Scientist: The target is a bacterial cupin type-2 domain-containing protein: MDVTNYFPGDEMNLIDLGDGIKRKVTAYSDNLMCVEVHFEEGAVGALHSHPHEQITYILSGRFEFNIGGTKKILSAGDSTYKQPNIEHGAVCLEPGVLLDIFTPSRADFL

The starting nanobody, numbered sequentially, is: QVQLVESGGGSVQAGGSLRLSCAASGYISSSYVFAWFRQAPGKGDERVAVIIEAFDYTNYADSVKGRFTISQDNAKNTVYLQMNSLKPEDTALYYCASSKGSIGLSKRENWGQGTQVTVSS

This is the structural model for those sequences.
Amino acid sequence: MDVTNYFPGDEMNLIDLGDGIKRKVTAYSDNLMCVEVHFEEGAVGALHSHPHEQITYILSGRFEFNIGGTKKILSAGDSTYKQPNIEHGAVCLEPGVLLDIFTPSRADFL
Amino acid sequence: QVQLVESGGGSVQAGGSLRLSCAASGYISSSYVFAWFRQAPGKGDERVAVIIEAFDYTNYADSVKGRFTISQDNAKNTVYLQMNSLKPEDTALYYCASSKGSIGLSKRENWGQGTQVTVSS
């Protein structure tokens, strides 16, 4: 059984989710997934929840996050942590890219 | 499907105030984008104000900044536009629109028929 250790970025597809949001799974295993999420200015990641723990690292742009009802504006170099099932979302204030890291993997993204 | 119904338009002298209401029927979320647009005679649509309550986000066109205030009352499923210091240039058909996913409202799910505002000199 082969283990996949290398995920060249040009081999991974950027999927258009509509409404100014695109997603690319960059690497994963059963228990860990890294995802790029690309936002146009004004695109809205609606409030939602899931059982996966999530870290978001902001690669570029400026975003307002709502996590559990607490709101904060963050930019490149900043991070968030989201516990299992906490309601969260974001609005893109300046175009950019988020790196979302999930444990376990979001099987629904595959 | 959400329906949007505007009210509160009318005629007012320059310098006056009006408050527009946009009543929503059906399910909405605090993540929905609501906006007020206006269409003046012979001109295209102008987005004058945007609100996303879940993010305490508001944005205004430069032409109305400091004079207009958008707000939302989720208990009443209503979005408001408070218009102060009105000018003849503000004369237009005002309508509200909503979208699940974009401040730009390029893919509006719902929009109303509008309410006329006329500002006389």

Every structure and outcome here is a computed prediction, not an assay result.

The first trial is A54G in CDR2. What does the alanine touch, and what follows?

Colleague: It rests against target L47, and its backbone hydrogen-bonds to target N66. Computed binding is essentially unchanged, so the starting design remains the template. Glycine keeps that bond, and binder S31 and F55 take up L47, perhaps making the methyl dispensable, although CDR3 loses two backbone bonds.

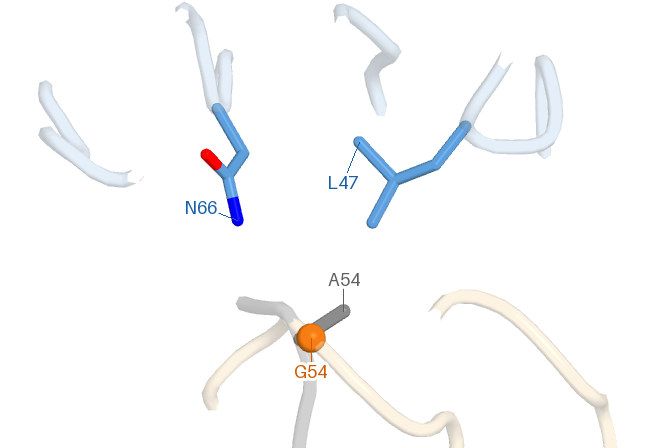
A54G near target L47 and N66, with the old side chain gray, the new orange and target residues blue. Here and below, any dashes link polar atoms that lie close in one sampled model; a bond that most other predictions lack is treated as absent in the text.

Scientist: What about S30R in CDR1, where serine only grazes target L47?

Colleague: The modelled interaction holds level. Arginine leans on L47 but approaches the target's positive K71, so attraction and repulsion may cancel.

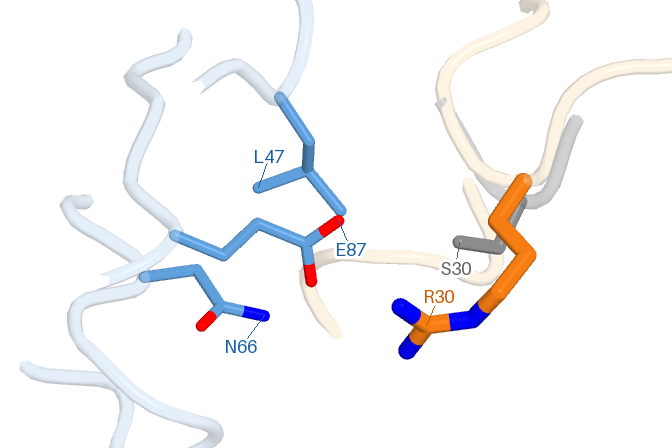
S30R near target L47, N66 and E87.

Scientist: And A54Y, replacing that alanine beside target L47 and N66?

Colleague: Computed binding drops sharply, and no reliable pose emerges. The ring is probably too bulky for this spot.

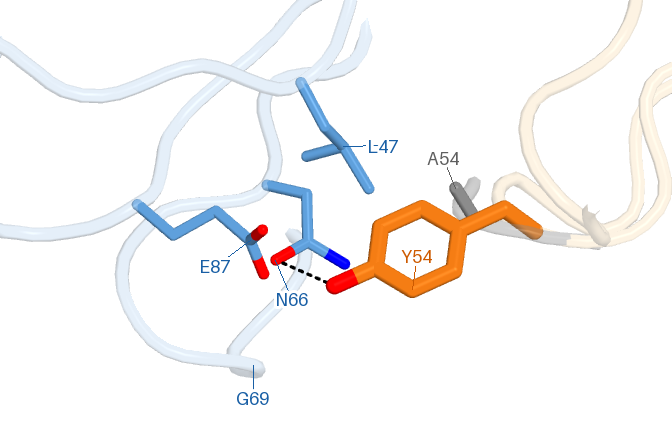
A54Y near target L47, N66, G69 and E87.

Scientist: How does A54I fare at the same site?

Colleague: It underperforms badly in silico, again without a dependable pose. Tolerance of only glycine and alanine so far suggests that space is tight where the backbone meets target N66.

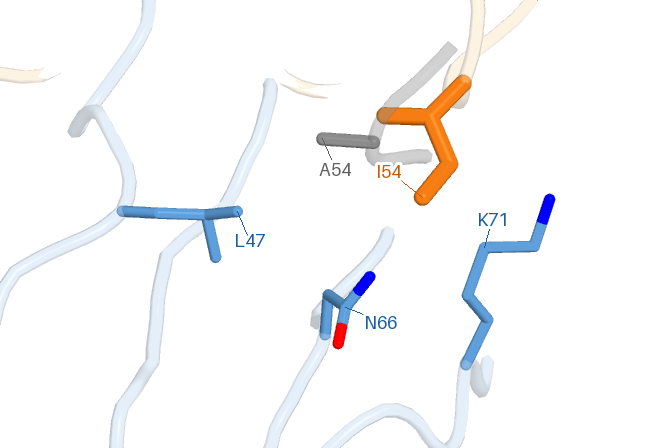
A54I near target L47, N66 and K71.

Scientist: Next, A54G comes with K107Y and R108F in CDR3. K107 brushes target D19, and R108 has no lasting contact.

Colleague: Computed binding goes up greatly, and this becomes the template. Y107 lies against target D19 and hydrogen-bonds to E40 and the G20 backbone. G54 keeps its bond, while F108 stays off the target. Tyrosine's ring and hydroxyl plausibly suit those loops, but the three substitutions share the credit.

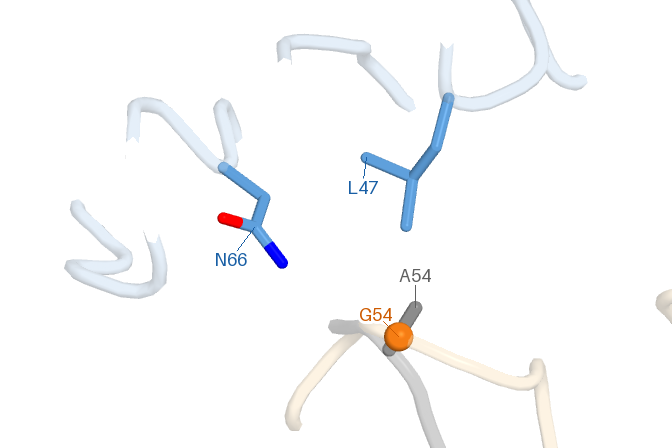
A54G near target L47 and N66.

Scientist: What if Y107R replaces that tyrosine at target D19, G20 and E40?

Colleague: The modelled interaction gets much weaker. Arginine forms a salt bridge with D19 but loses both hydrogen bonds. Even beside acidic residues, tyrosine's fit apparently matters more than opposite charge.

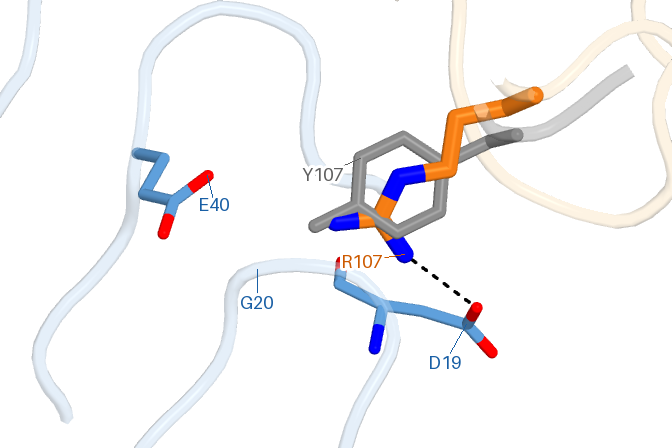
Y107R near target D19, G20 and E40.

Scientist: Now Y32F, G54Q and Y107N together. Y32 in CDR1 touches target A46, G54 bonds to N66, and Y107 holds D19, G20 and E40.

Colleague: The variant underperforms heavily in silico and cannot be placed with confidence. Glutamine may crowd position 54, and asparagine may be too short at 107, but their effects are inseparable here.

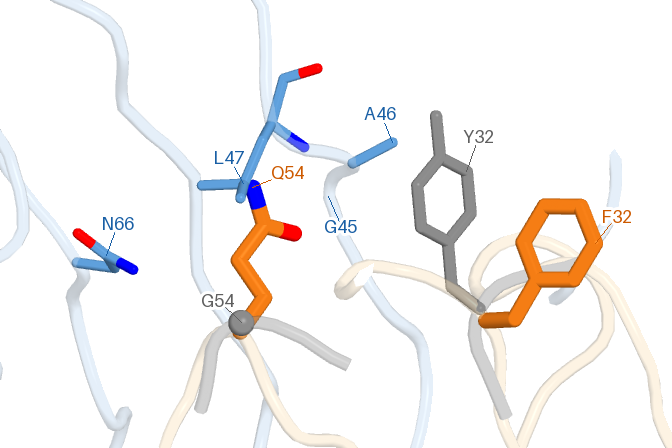
G54Q and Y32F on the earlier pose, near target G45, A46, L47 and N66.

Scientist: Take G54A, S102L and Y107K. Two undo earlier substitutions at target N66 and D19, while S102 in CDR3 skims target D19, G42, A43 and V44.

Colleague: Computed binding falls steeply, leaving no trustworthy pose. The starting design accommodates A54 and K107, so leucine crowding the target is one suspect, alongside losing the tyrosine.

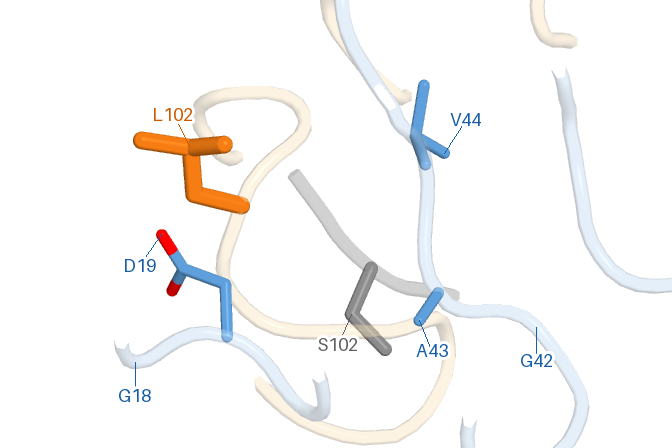
S102L on the earlier pose, near target G18, D19, G42, A43 and V44.

Scientist: What does I103T do? That CDR3 isoleucine sits against target G42, and their backbones hydrogen-bond.

Colleague: It outperforms the template in silico and replaces it. Threonine keeps both interactions, while binder D56 loses its salt bridge to target K71. The contacts don't explain the gain, though a smaller, polar side chain may suit this spot near target E41.

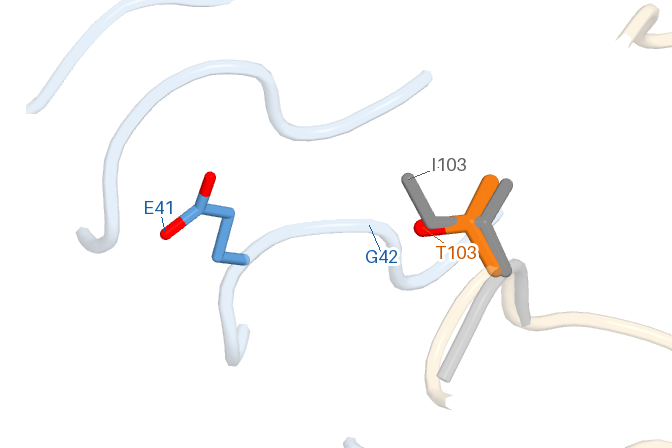
I103T near target E41 and G42.

Scientist: Then G54S, D56E and Y107V? G54 and Y107 have their usual partners. D56 in CDR2 touches target K71 and makes a backbone bond to E64, despite their like charges.

Colleague: The modelled interaction becomes far weaker, with no credible pose. Valine cannot supply tyrosine's side-chain hydrogen bonds, but either CDR2 substitution could also contribute.

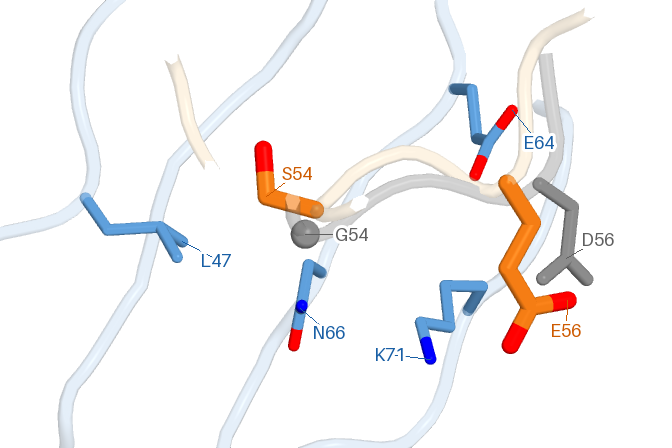
D56E and G54S on the earlier pose, near target L47, E64, N66 and K71.

Scientist: How about I52T in CDR2, where isoleucine nestles against target V44 and V91?

Colleague: Computed binding goes down a long way, and the pose is uncertain. Those valines form a hydrophobic patch that the shorter, polar threonine probably covers poorly.

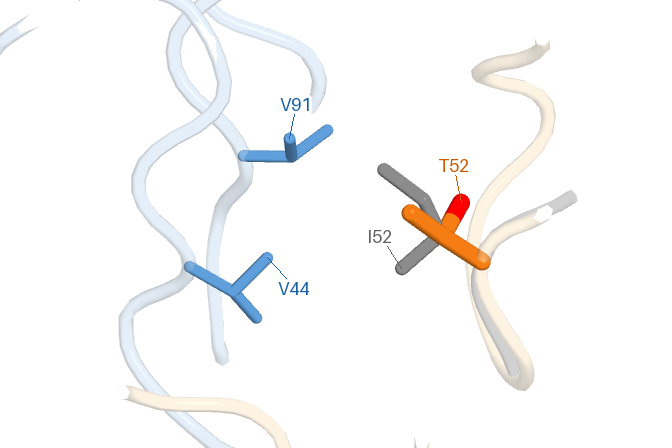
I52T near target V44 and V91.

Scientist: Suppose Y32V, I52F and Y107R come together, changing the residues on target A46, the two valines and the D19 loop.

Colleague: That underperforms by a wide margin in silico. F52 touches target G42 and V91, while V32 and R107 make no lasting contact. Binder G101 and T103 lose their backbone bonds to the target. The larger ring may displace CDR3, though Y107R is already costly alone.

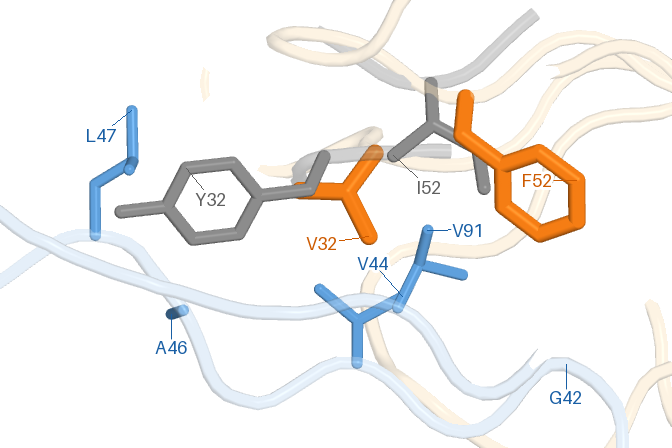
I52F and Y32V near target G42, V44, A46, L47 and V91.

Scientist: And G101A in CDR3? The glycine's backbone pairs with that of target V44.

Colleague: The modelled interaction weakens greatly. The pose shifts, alanine only brushes target V44 and A46, and both backbone bonds to the V44 and G42 strand disappear. Glycine probably permits a close approach or backbone shape that a methyl prevents.

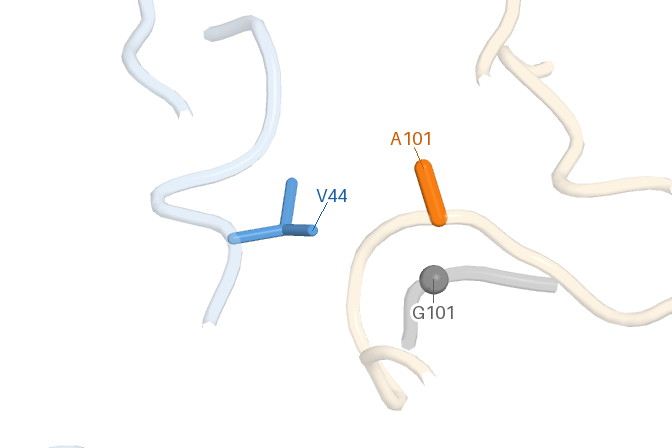
G101A near target V44, with the old binder laid onto the new pose.

Scientist: What happens with D56H, replacing the aspartate at target E64 and K71?

Colleague: There is a large fall in computed binding. Histidine makes a backbone bond to K71, but the E64 bond is gone. Removing the repulsion from E64 does not seem to offset losing a compact negative group near the lysine.

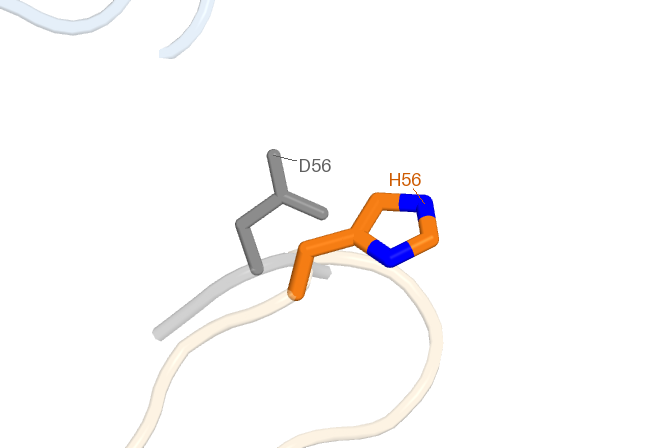
D56H, with the old binder laid onto the new pose and no target residue near enough to draw.

Scientist: S30R returns, on a template where the serine has no lasting target contact. How does it do?

Colleague: Computed binding goes up, and this is the new template. Arginine lies on target L47 and now forms a salt bridge with E87, while binder D56 regains its bridge to K71. Finding an acidic partner may explain the difference from its earlier, neutral trial.

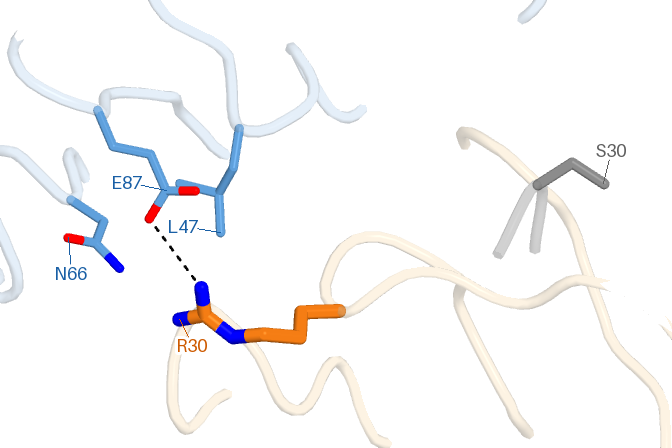
S30R near target L47, N66 and E87, with the old binder laid onto the new pose.

Scientist: What of F34M in CDR1, where phenylalanine stays clear of the target?

Colleague: It performs about the same in silico, so the template stands. Methionine also stays clear, which probably explains the tolerance.

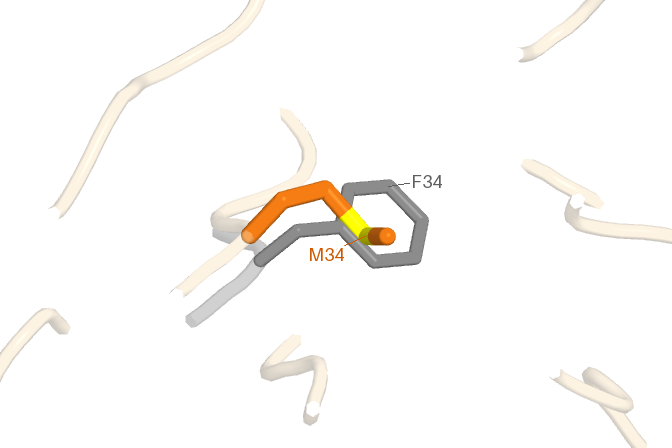
F34M, with no target residue near enough to draw.

Scientist: And F55Y? This CDR2 ring contacts target V44, L47, N66, G89, A90 and V91.

Colleague: The modelled interaction gets weaker. Tyrosine keeps those contacts and adds hydrogen bonds to the backbones of target G45 and A90, so the contacts don't explain the loss. Burying a hydroxyl in this largely nonpolar site may cost more than the bonds repay.

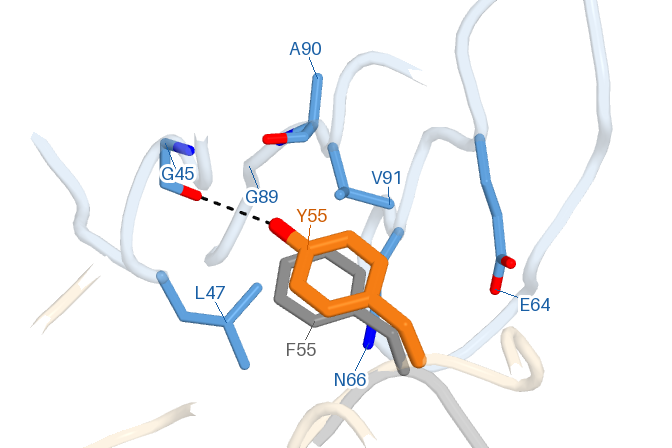
F55Y near target G45, L47, N66, G89, A90 and V91.

Scientist: Consider I52V, F55H and Y107E. I52 touches target V91, F55 fills that same site, and Y107 holds D19, G20 and E40.

Colleague: In silico it underperforms severely, with no settled pose. It shrinks one hydrophobic contact, makes another polar and puts an acid beside target acids, any of which could hurt.

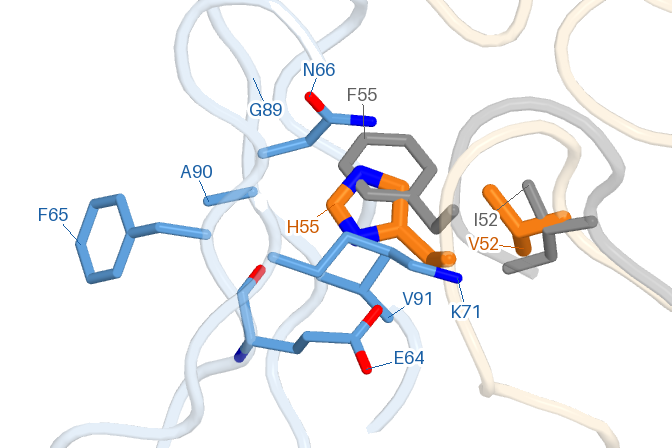
F55H and I52V near target E64, F65, N66, K71, G89, A90 and V91.

Scientist: What about Y32E and F34M with S106K in CDR3? None of the old residues touches this template's target consistently.

Colleague: Computed binding stays about level, and the template is kept. The replacements also make no lasting contact, presumably why even new charges are tolerated, though binder K100 slips off target D19.

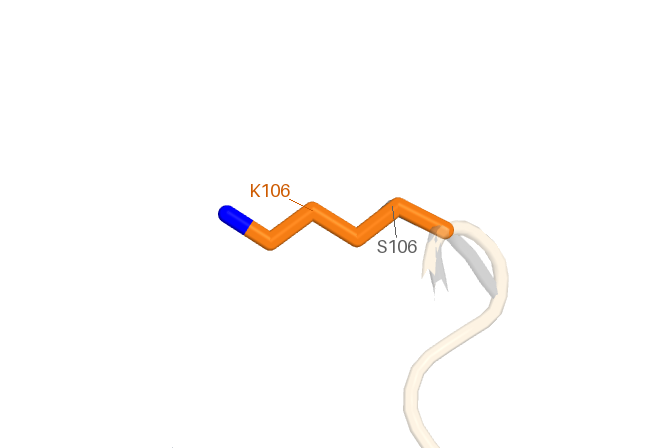
S106K, with no target residue near enough to draw.

Scientist: Which design is best overall?

Colleague: The one carrying S30R, A54G, I103T, K107Y and R108F. It far outperforms the start in silico, with a confidently predicted interface. Its sequence is: QVQLVESGGGSVQAGGSLRLSCAASGYISRSYVFAWFRQAPGKGDERVAVIIEGFDYTNYADSVKGRFTISQDNAKNTVYLQMNSLKPEDTALYYCASSKGSTGLSYFENWGQGTQVTVSS

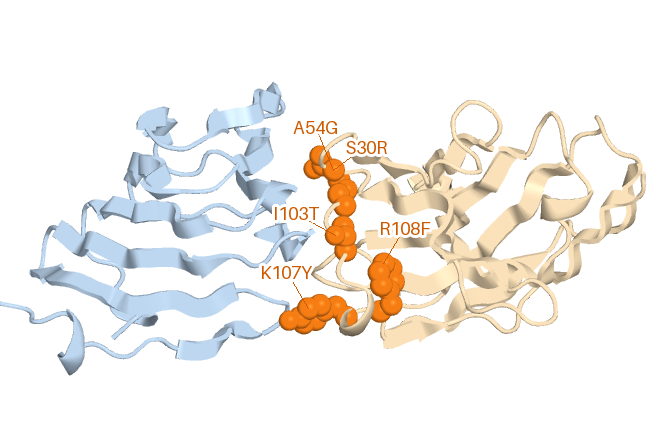
The final complex, target pale blue and binder pale orange, with side chains that differ from the start as orange spheres.

Scientist: So what does this target want from a binder?

Colleague: The predictions favor hydrophobic I52 and F55 on the target patch around V44 and V91, with a tiny residue at 54 whose backbone meets target N66. In CDR3, they favor G101 and T103 pairing with the backbones of target V44 and G42, and Y107 reaching D19, G20 and E40. Binder D56 suits target K71, and R30 appears to help when it reaches E87.

They disfavor bulk at 54, even a methyl at 101, added polarity at 52 or 55, histidine at 56 and arginine at 107. An extra hydrogen bond or salt bridge does not guarantee stronger predicted binding.